Mutating an antibody Fv against a Neptuniibacter P-II protein

The target was a P-II family nitrogen regulator from Neptuniibacter: MALKKVSAIVDEMRLNFIEDALIQSGVRGYTIHEVRGRGLYNDAYQQRELVNHTQVDVYTSEEQAEKIAELIMDTASQSGDSEGLVAILPVDGLYWMYDRKKATEDDFTFNEWGDDA

The starting Fv, numbered sequentially along each chain, was: VH: DVQLQESGPSLVKPSQTLSLTCSVTGDPISVKGVSWIRKFPGNRLEYMGYVLDSGETHYNPSLKSRISITRDTSKNQYYLDLNSVTTEDTATYYCANQNFDYWGQGTLVTVSA VL: DIVLTQSPATLSVTPGNSVSLSCRASQSVKRLLHWYQQKSHESPRLLIKYASSLVSGIPSRFRGRGRGTRFRLSINSVETEDFGMYFCQQIYDHVYTFGGGTKLEIK

This is the structural model for those sequences.
């Protein structure tokens, strides 16, 4: 019954692949934000400046949230660099601006790709 | 529909620079970066590198000292420069968009004295 | 660099029969592997994205599966237009390497 927000901070270099993977899985709605932040590995540079990152937000059903998070993490992965995070947050209510109706789990699609068929 | 097309010389002499252009038409705003790939005689494919709309590049380390990939946003064109070529650089050269949905038709470049 | 090893190098098949092509990665690439078809004098054609996602417009007789280091492309009931070269490509590492290819030819 619950809705979730999947919120990911990812490397901009991987954004095109992440968007492509979401679309290929039937996720049609997502939001991209340019953000600035500081992660664990920034301390190794001895600088305290914020660095630019990309935030991807996806609203979805509770059933699909973990699968979407896994897709984003897998697609954002790159050999030798691991920066960013994915959070899954509860959504108490979500309304469509167009018709003012409350969203339900049936409003969201995710077509999981087969692992081994 | 997005269309990519490679252009440039078909014959280059050893030690010269190979310069190719990838032109994007149809829906060029949807192309956010370009990769260059080449196919050697014998059907072996080699990924060469990319440039993104931001100007960010990444090159195959085997080519890093010789390769430059650039773009001109006002012309919807992307460029490959490969310095100091040898006969080992004879190949068909392709450009493709950032997610590999669209490829050019390829251009054969022969490096010969 | 991540090495992709495709096998067999050549596969002879009578139209109507089914085949399976293998791609092995030297390290895990998760599901970040694409499959291509390339016919003579043509550019590569993307068939399968992310190990198993069929590209729009590609016939459903093509099927990809696998993850980690082992991947397969299956073609059910091979048709005459399916003959040509097949390549796998990983997009996990910055250098998006290709496999050596499998030639699918008529028996």
């Amino acid at each position: 019954m619950a809705l979730k927000k999947v919120s990911a901070i990812v490397d901009e270099m991987r954004l095109n692949f992440i968007e492509d993977a979401l679309i290929q899985s039937g996720v049609r709605g997502y939001t991209i934000h340019e953000v600035r932040g500081r992660g664990l590995y920034n301390d190794a540079y001895q600088q305290r400046e914020l660095v630019n990152h990309t935030q991807v937000d996806v609203y979805t059903s509770e059933e699909q949230a973990e699968k979407i998070a896994e897709l984003i993490m897998d697609t954002a992965s790159q050999s030798g660099d691991s920066e960013g995070l994915v959070a899954i947050l509860p959504v108490d209510g979500l309304y469509w601006m167009y018709d003012r109706k409350k969203a339900t789990e049936d409003d969201f699609t995710f077509n999981e790709w087969g692992d081994d068929a | 529909d997005v269309q990519l097309q490679e252009s440039g010389p078909s014959l280059v002499k050893p030690s010269q620079t190979l310069s190719l252009t990838c032109s994007v038409t149809g829906d060029p705003i949807s192309v956010k970066g370009v990769s260059w790939i080449r196919k050697f005689p014998g059907n072996r494919l080699e990924y060469m590198g990319y440039v993104l709309d931001s100007g960010e590049t990444h090159y195959n380390p085997s080519l890093k000292s010789r390769i430059s990939i650039t773009r001109d946003t006002s012309k919807n064109q992307y460029y490959l420069d490969l310095n100091s070529v040898t006969t080992e650089d004879t190949a068909t050269y392709y450009c493709a968009n950032q997610n590999f949905d669209y490829w050019g038709q390829g251009t054969l470049v022969t490096v010969s004295a | 660099d991540i090495v992709l090893t495709q096998s067999p190098a050549t596969l002879s098949v009578t139209p109507g029969n089914s085949v399976s092509l293998s791609c092995r990665a030297s390290q895990s690439v998760k599901r970040l592997l694409h499959w291509y078809q390339q016919k003579s004098h043509e550019s590569p054609r993307l068939l399968i994205k992310y190990a198993s996602s069929l590209v729009s417009g590609i016939p459903s007789r093509f099927r990809g599966r696998g993850r980690g280091t082992r991947f397969r492309l299956s073609i059910n009931s091979v048709e005459t237009e399916d003959f040509g070269m097949y390549f796998c490509q990983q997009i996990y590492d910055h250098v998006y390497t290709f496999g050596g290819g499998t030639k699918l030819e008529i028996k």

All structures, and all verdicts on whether a mutation helped, hurt or left binding alone, came from computation rather than measurement.

The first round put leucine in place of heavy-chain Asn99, a CDR-H3 residue that only grazed the target's Phe17 and Asp20. Predicted binding was improved, and this design became the parent. The leucine settled against target Asn16, Phe17 and Asp20, and heavy-chain Gln98 gained a hydrogen bond to Asn16. A nonpolar side chain probably covered this helical surface, with its aromatic ring, better than a small amide could.

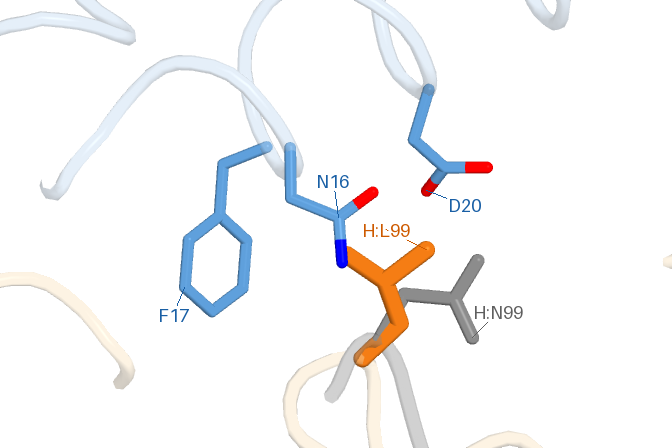
Leucine (orange) in place of heavy-chain Asn99 (gray), with target Asn16, Phe17 and Asp20 in blue. Here and below, any dashes link polar atoms that lie close in one sampled model; some don't hold up in repeat predictions, and the text doesn't count them.

The second round combined glutamine in place of light-chain Leu32, which lay against target Thr75, with arginine in place of light-chain Lys49, a framework residue that formed a salt bridge with target Asp20 and touched Gln24. Predicted binding was sharply reduced. No reliable pose emerged, so there were no new contacts to interpret. Arginine keeps the positive charge, which made the polar glutamine the likelier culprit, though neither was tested alone.

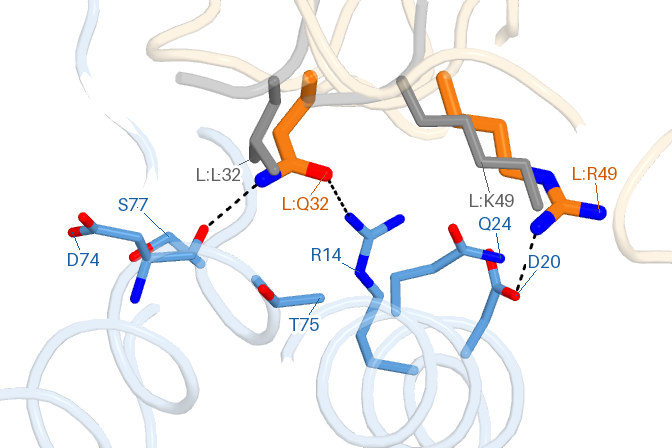
Glutamine in place of light-chain Leu32 and arginine in place of light-chain Lys49, with target Asp20, Gln24, Asp74 and Thr75.

Next came phenylalanine in place of heavy-chain Tyr50, which had no consistent contact in the parent, and isoleucine in place of light-chain Ser53, which hydrogen-bonded to target Gln24 and touched Trp113. The pair improved predicted binding and was carried forward. The phenylalanine met target Met13, while the isoleucine gave up the hydrogen bond and stayed against Trp113. Heavy-chain Ser54 also gained a hydrogen bond to target Glu12, although heavy-chain Glu56 now sat near that same acid. Both mutations put greasier side chains beside hydrophobic target residues, so either could have supplied the gain.

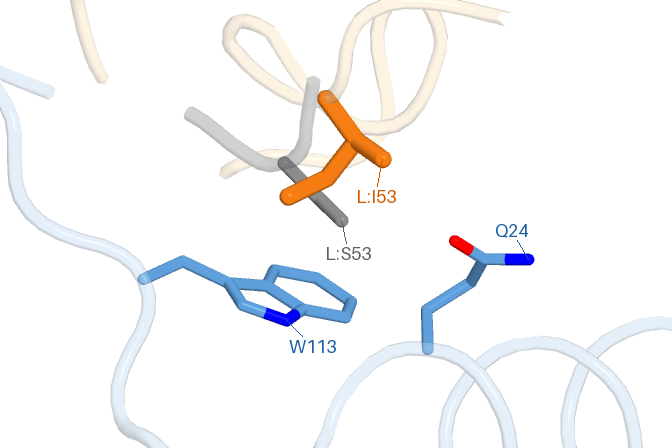
Isoleucine in place of light-chain Ser53, with target Gln24 and Trp113.

Round four tried aspartate in place of light-chain His94, in CDR-L3, where the histidine touched target Met13, Arg14 and Gln78 and hydrogen-bonded to the last. Predicted binding was essentially unchanged, and the parent stayed. The aspartate traded those contacts for a salt bridge with Arg14, apparently an even exchange.

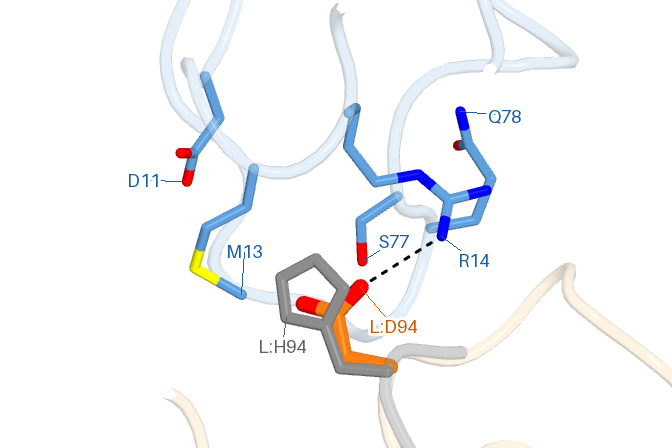
Aspartate in place of light-chain His94, with target Met13, Arg14 and Gln78.

Round five returned to arginine in place of light-chain Lys49, the partner of target Asp20 and Gln24, now with threonine in place of light-chain Asp93, which skimmed target Gln78 and Ser79. There was no real change in predicted binding, and neither was kept. Arginine reproduced the lysine's contacts, salt bridge included, and threonine just brushed target Arg14. That tolerance cast further suspicion on the glutamine in round two.

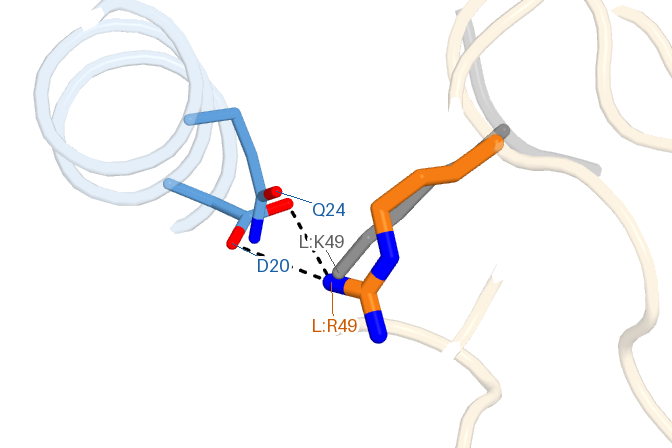
Arginine in place of light-chain Lys49, with target Asp20 and Gln24.

Round six altered CDR-L2, with asparagine in place of light-chain Tyr50 and valine in place of light-chain Ile53. The tyrosine spanned target Phe17, Asp20 and Trp113 and hydrogen-bonded to Asp20; the isoleucine rested on Trp113. Together the mutations reduced predicted binding. Valine still reached Trp113, and Gln24 too, but asparagine held only Trp113. Losing the ring's reach to the target helix seemed the more likely cause.

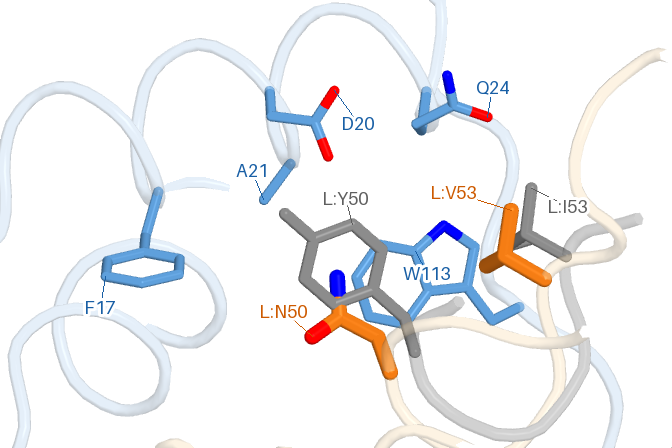
Asparagine in place of light-chain Tyr50 and valine in place of light-chain Ile53, with target Phe17, Asp20, Gln24 and Trp113.

Round seven placed phenylalanine in place of heavy-chain His58, at the fringe of target Met13, and serine in place of heavy-chain Gln98, which leaned on target Asn16. Predicted binding held steady, so the parent remained. The phenylalanine was as peripheral as the histidine, and the serine hydrogen-bonded to Asn16, suggesting that a smaller polar residue could serve there.

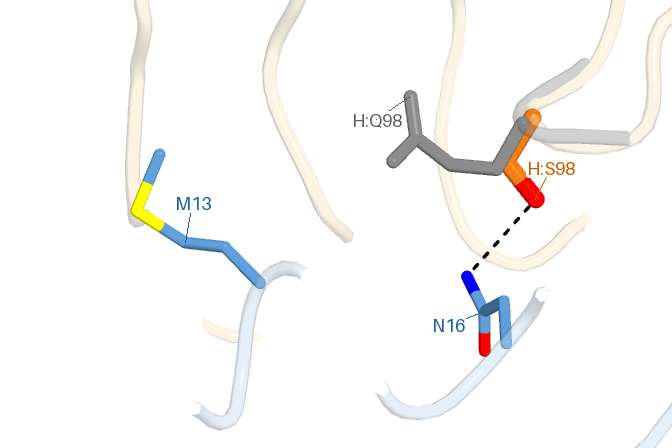
Serine in place of heavy-chain Gln98, with target Met13 and Asn16.

Round eight used valine in place of light-chain His94, the contact for target Met13, Arg14 and Gln78, and phenylalanine in place of light-chain Tyr96, which lay on target Phe17. This left predicted binding about the same, and both were set aside. Valine kept only Met13, while light-chain Arg31 picked up a salt bridge with target Asp116. The phenylalanine still met Phe17, so the ring probably mattered more than the hydroxyl.

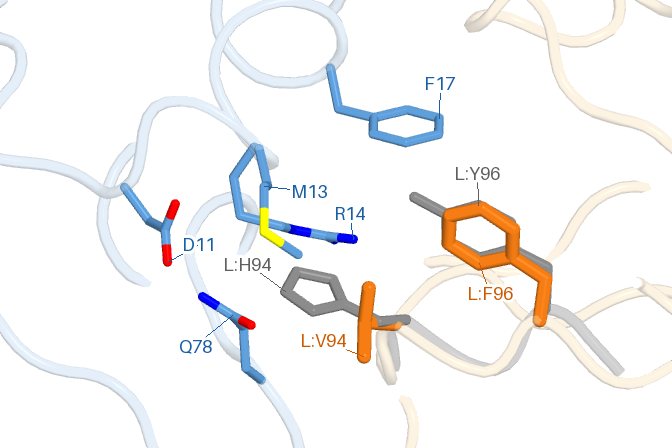
Valine in place of light-chain His94 and phenylalanine in place of light-chain Tyr96, with target Met13, Arg14, Phe17 and Gln78.

In round nine the mutations were proline in place of heavy-chain Leu52, which touched target Glu12 and Met13, and glycine in place of light-chain Tyr92, which touched target Ser77 and Gln78. Predicted binding barely moved, and the parent stood. Both positions largely lost contact, as did heavy-chain Phe50 with Met13. New hydrogen bonds, from heavy-chain Gln98 to the Met13 backbone and from light-chain Tyr96 to target Arg14, may have compensated.

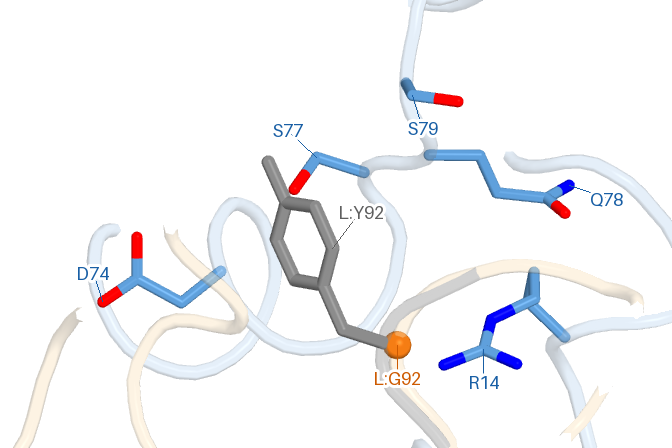
Glycine in place of light-chain Tyr92, with target Arg14, Ser77, Gln78 and Ser79.

Round ten paired tyrosine in place of heavy-chain Leu99, which covered target Asn16, Phe17 and Asp20, with lysine in place of light-chain Ile91, which lay on Phe17 and hydrogen-bonded through its backbone to target Arg14. The result was a large reduction in predicted binding, with no trustworthy pose. Tyrosine may have been too bulky, or lysine may have brought an unwelcome charge beside Phe17 and Arg14; the two could not be separated.

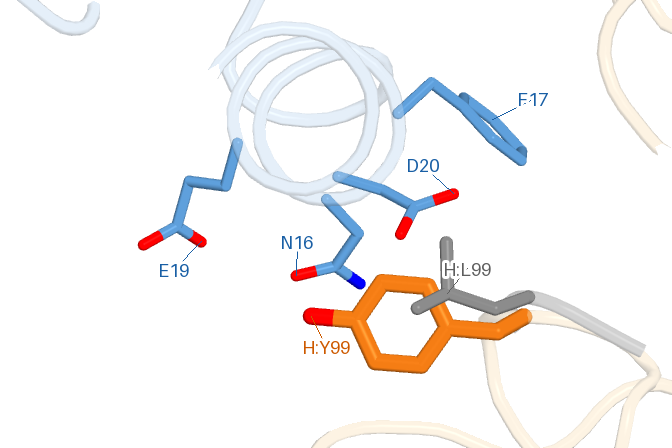
Tyrosine in place of heavy-chain Leu99, with target Asn16, Phe17 and Asp20.

Round eleven made a single mutation at that site over target Asn16, Phe17 and Asp20, aspartate in place of heavy-chain Leu99. Predicted binding was reduced. The aspartate hydrogen-bonded to Asn16, but it left Phe17 and put a negative charge near Asp20. Lost packing and repulsion probably outweighed the new bond.

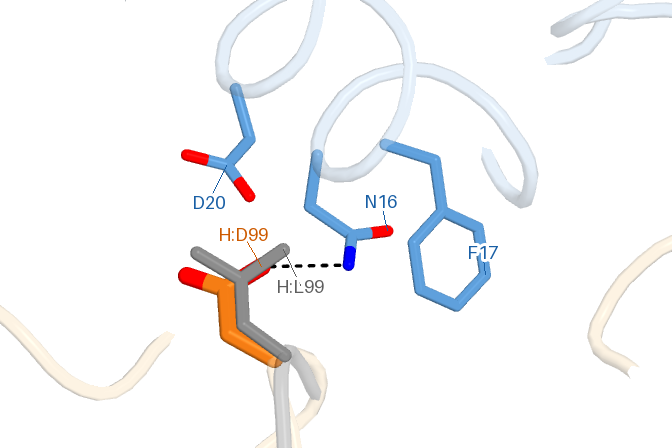
Aspartate in place of heavy-chain Leu99, with target Asn16, Phe17 and Asp20.

Round twelve introduced lysine in place of heavy-chain Glu56, which touched target Met13 and sat near Glu12, and arginine in place of light-chain Tyr92, the neighbor of target Ser77 and Gln78. With these, predicted binding was improved, giving a new parent. The lysine made little contact but removed the like-charge pairing. The arginine touched target Ser79 and hydrogen-bonded through its backbone to Gln78, while light-chain Asp93 and His94 gained backbone-mediated hydrogen bonds to Ser79 and Gln78, respectively. Relieved repulsion, a better-seated CDR-L3, or both could explain the gain.

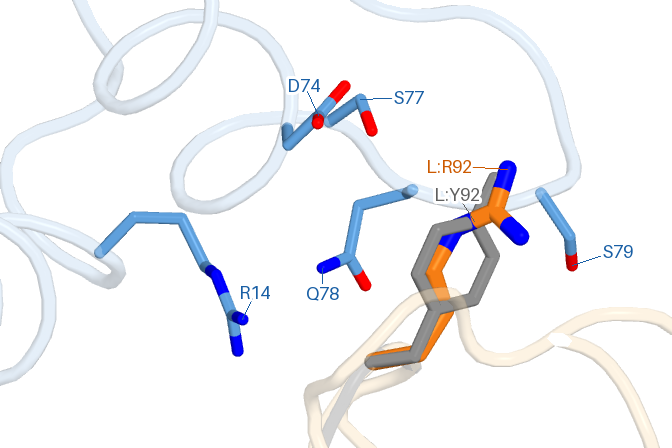
Arginine in place of light-chain Tyr92, with target Ser77, Gln78 and Ser79.

Round thirteen tested arginine in place of heavy-chain Leu99, over target Asn16, Phe17 and Asp20, and arginine in place of light-chain Asp93, which now hydrogen-bonded to the side chain and backbone of target Ser79. The combination reduced predicted binding. Heavy-chain Arg99 lost Phe17 and formed no salt bridge with Asp20. Light-chain Arg93 still bonded to Ser79, though not its backbone, and its neighbors loosened their hold on target Gln78. Either site could have been responsible.

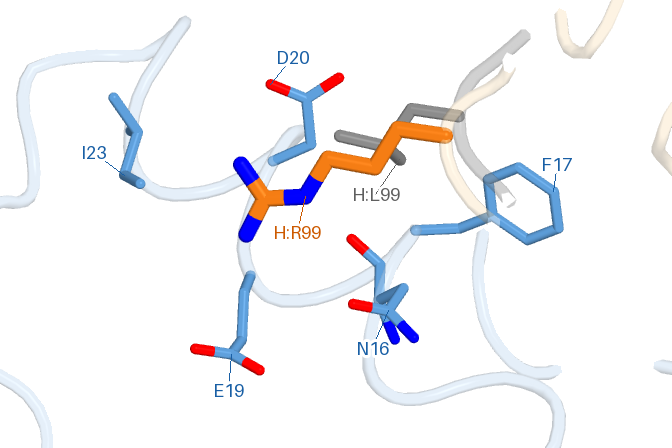
Arginine in place of heavy-chain Leu99, with target Asn16, Phe17 and Asp20.

Round fourteen examined valine in place of light-chain Tyr50, the residue linking target Phe17, Asp20 and Trp113. Predicted binding was reduced by this mutation alone. Like asparagine earlier, valine kept only Trp113, and some CDR-L3 contacts also fell away. Polar or nonpolar, a short side chain seemed unable to replace the tyrosine's reach and its hydrogen bond to Asp20.

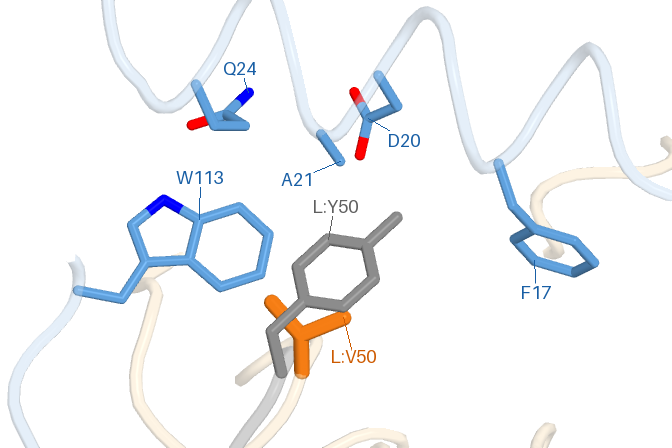
Valine in place of light-chain Tyr50, with target Phe17, Asp20 and Trp113.

Round fifteen brought valine in place of heavy-chain Phe50, which touched target Met13, and glutamine in place of light-chain His94, which touched target Met13, Arg14 and Gln78. Predicted binding was effectively unchanged, and neither was adopted. Valine still met Met13. Glutamine lost the histidine's packing but kept its backbone hydrogen bond to Gln78, which needs no particular side chain. Heavy-chain Lys56 gained a salt bridge with target Asp11, perhaps offsetting the loss.

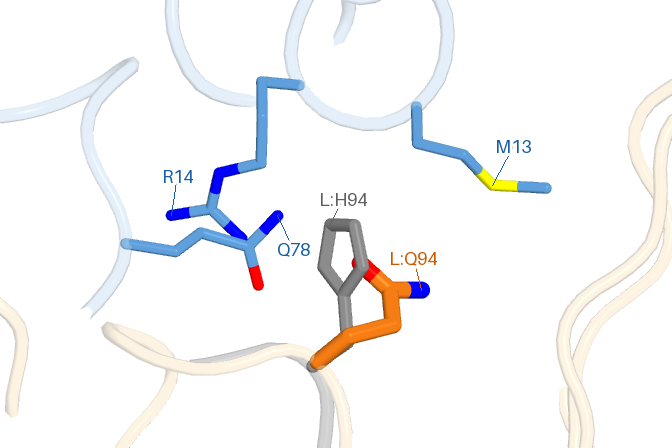
Glutamine in place of light-chain His94, with target Met13, Arg14 and Gln78.

Round sixteen put threonine in place of light-chain Ser52, which hydrogen-bonded to the backbone of target Gly114. The parent was retained, as predicted binding stayed level. Threonine lost the bond and only grazed target Trp113, implying that the bond contributed little.

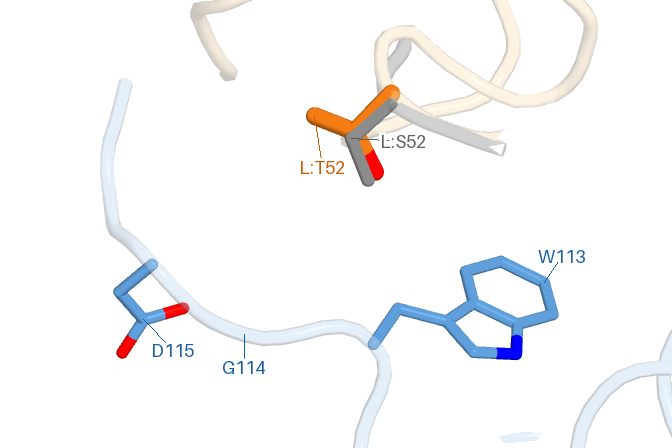
Threonine in place of light-chain Ser52, with target Trp113, Gly114 and Asp115.

Round seventeen tried phenylalanine in place of light-chain Leu32, the CDR-L1 contact for target Thr75. Predicted binding was much as before, and the leucine stayed. The ring reached target Asp74 as well as Thr75, and light-chain Gln27 and Arg92 gained hydrogen bonds to target Ser79 and Ser77, respectively. Why these additions brought no benefit was unclear.

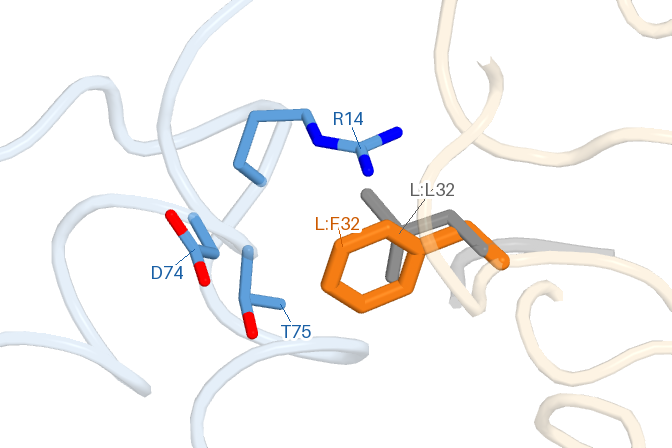
Phenylalanine in place of light-chain Leu32, with target Arg14, Asp74 and Thr75.

Round eighteen took leucine in place of light-chain Gln27, which scarcely reached target Ser79. Again predicted binding was unchanged, and the mutation was dropped. Leucine did touch Ser79, but a small polar residue probably offered it little hydrophobic surface to bury.

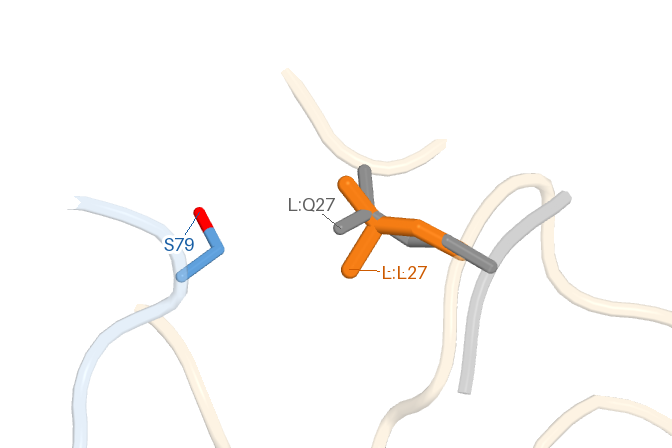
Leucine in place of light-chain Gln27, with target Ser79.

The best design was the parent from round twelve, carrying heavy-chain Phe50, Lys56 and Leu99 and light-chain Ile53 and Arg92. Its predicted binding was greatly improved over the start, and its interface was modelled with confidence.

Its sequence was: VH: DVQLQESGPSLVKPSQTLSLTCSVTGDPISVKGVSWIRKFPGNRLEYMGFVLDSGKTHYNPSLKSRISITRDTSKNQYYLDLNSVTTEDTATYYCANQLFDYWGQGTLVTVSA VL: DIVLTQSPATLSVTPGNSVSLSCRASQSVKRLLHWYQQKSHESPRLLIKYASILVSGIPSRFRGRGRGTRFRLSINSVETEDFGMYFCQQIRDHVYTFGGGTKLEIK

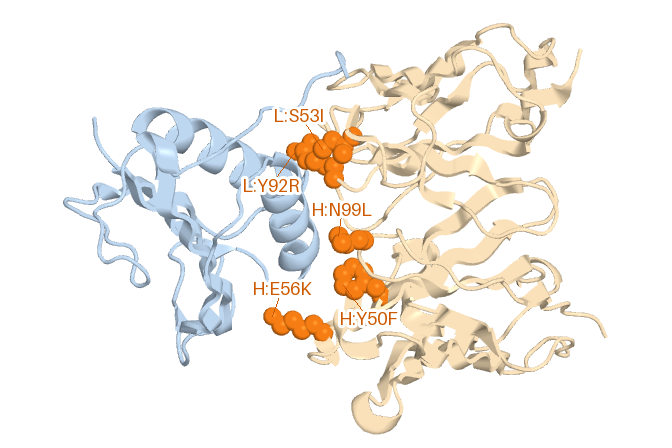
The final complex, with the target pale blue, the binder pale orange and side chains that differ from the start as orange spheres.

The predictions favored a binder built around target Phe17 and Asp20. The best-supported choices were leucine at heavy-chain 99, covering both, and tyrosine at light-chain 50, bridging them to target Trp113. Light-chain Ile91 and an aromatic ring at light-chain 96 added to the cover over Phe17, and lysine or arginine at light-chain 49 paired with Asp20.

Farther out, and on evidence mostly from paired mutations, the predictions favored nonpolar residues at heavy-chain 50 by target Met13, light-chain 53 by target Trp113 and light-chain 32 by target Thr75. They also favored lysine over glutamate at heavy-chain 56, near target Glu12, and a CDR-L3 with Arg92 and Asp93 that hydrogen-bonded to target Gln78 and Ser79. Light-chain 27, 52 and 94 appeared permissive. The things to avoid were a short side chain at light-chain 50 and an acid at heavy-chain 99, and, less certainly, arginine or tyrosine at heavy-chain 99, glutamine at light-chain 32, lysine at light-chain 91 and arginine at light-chain 93.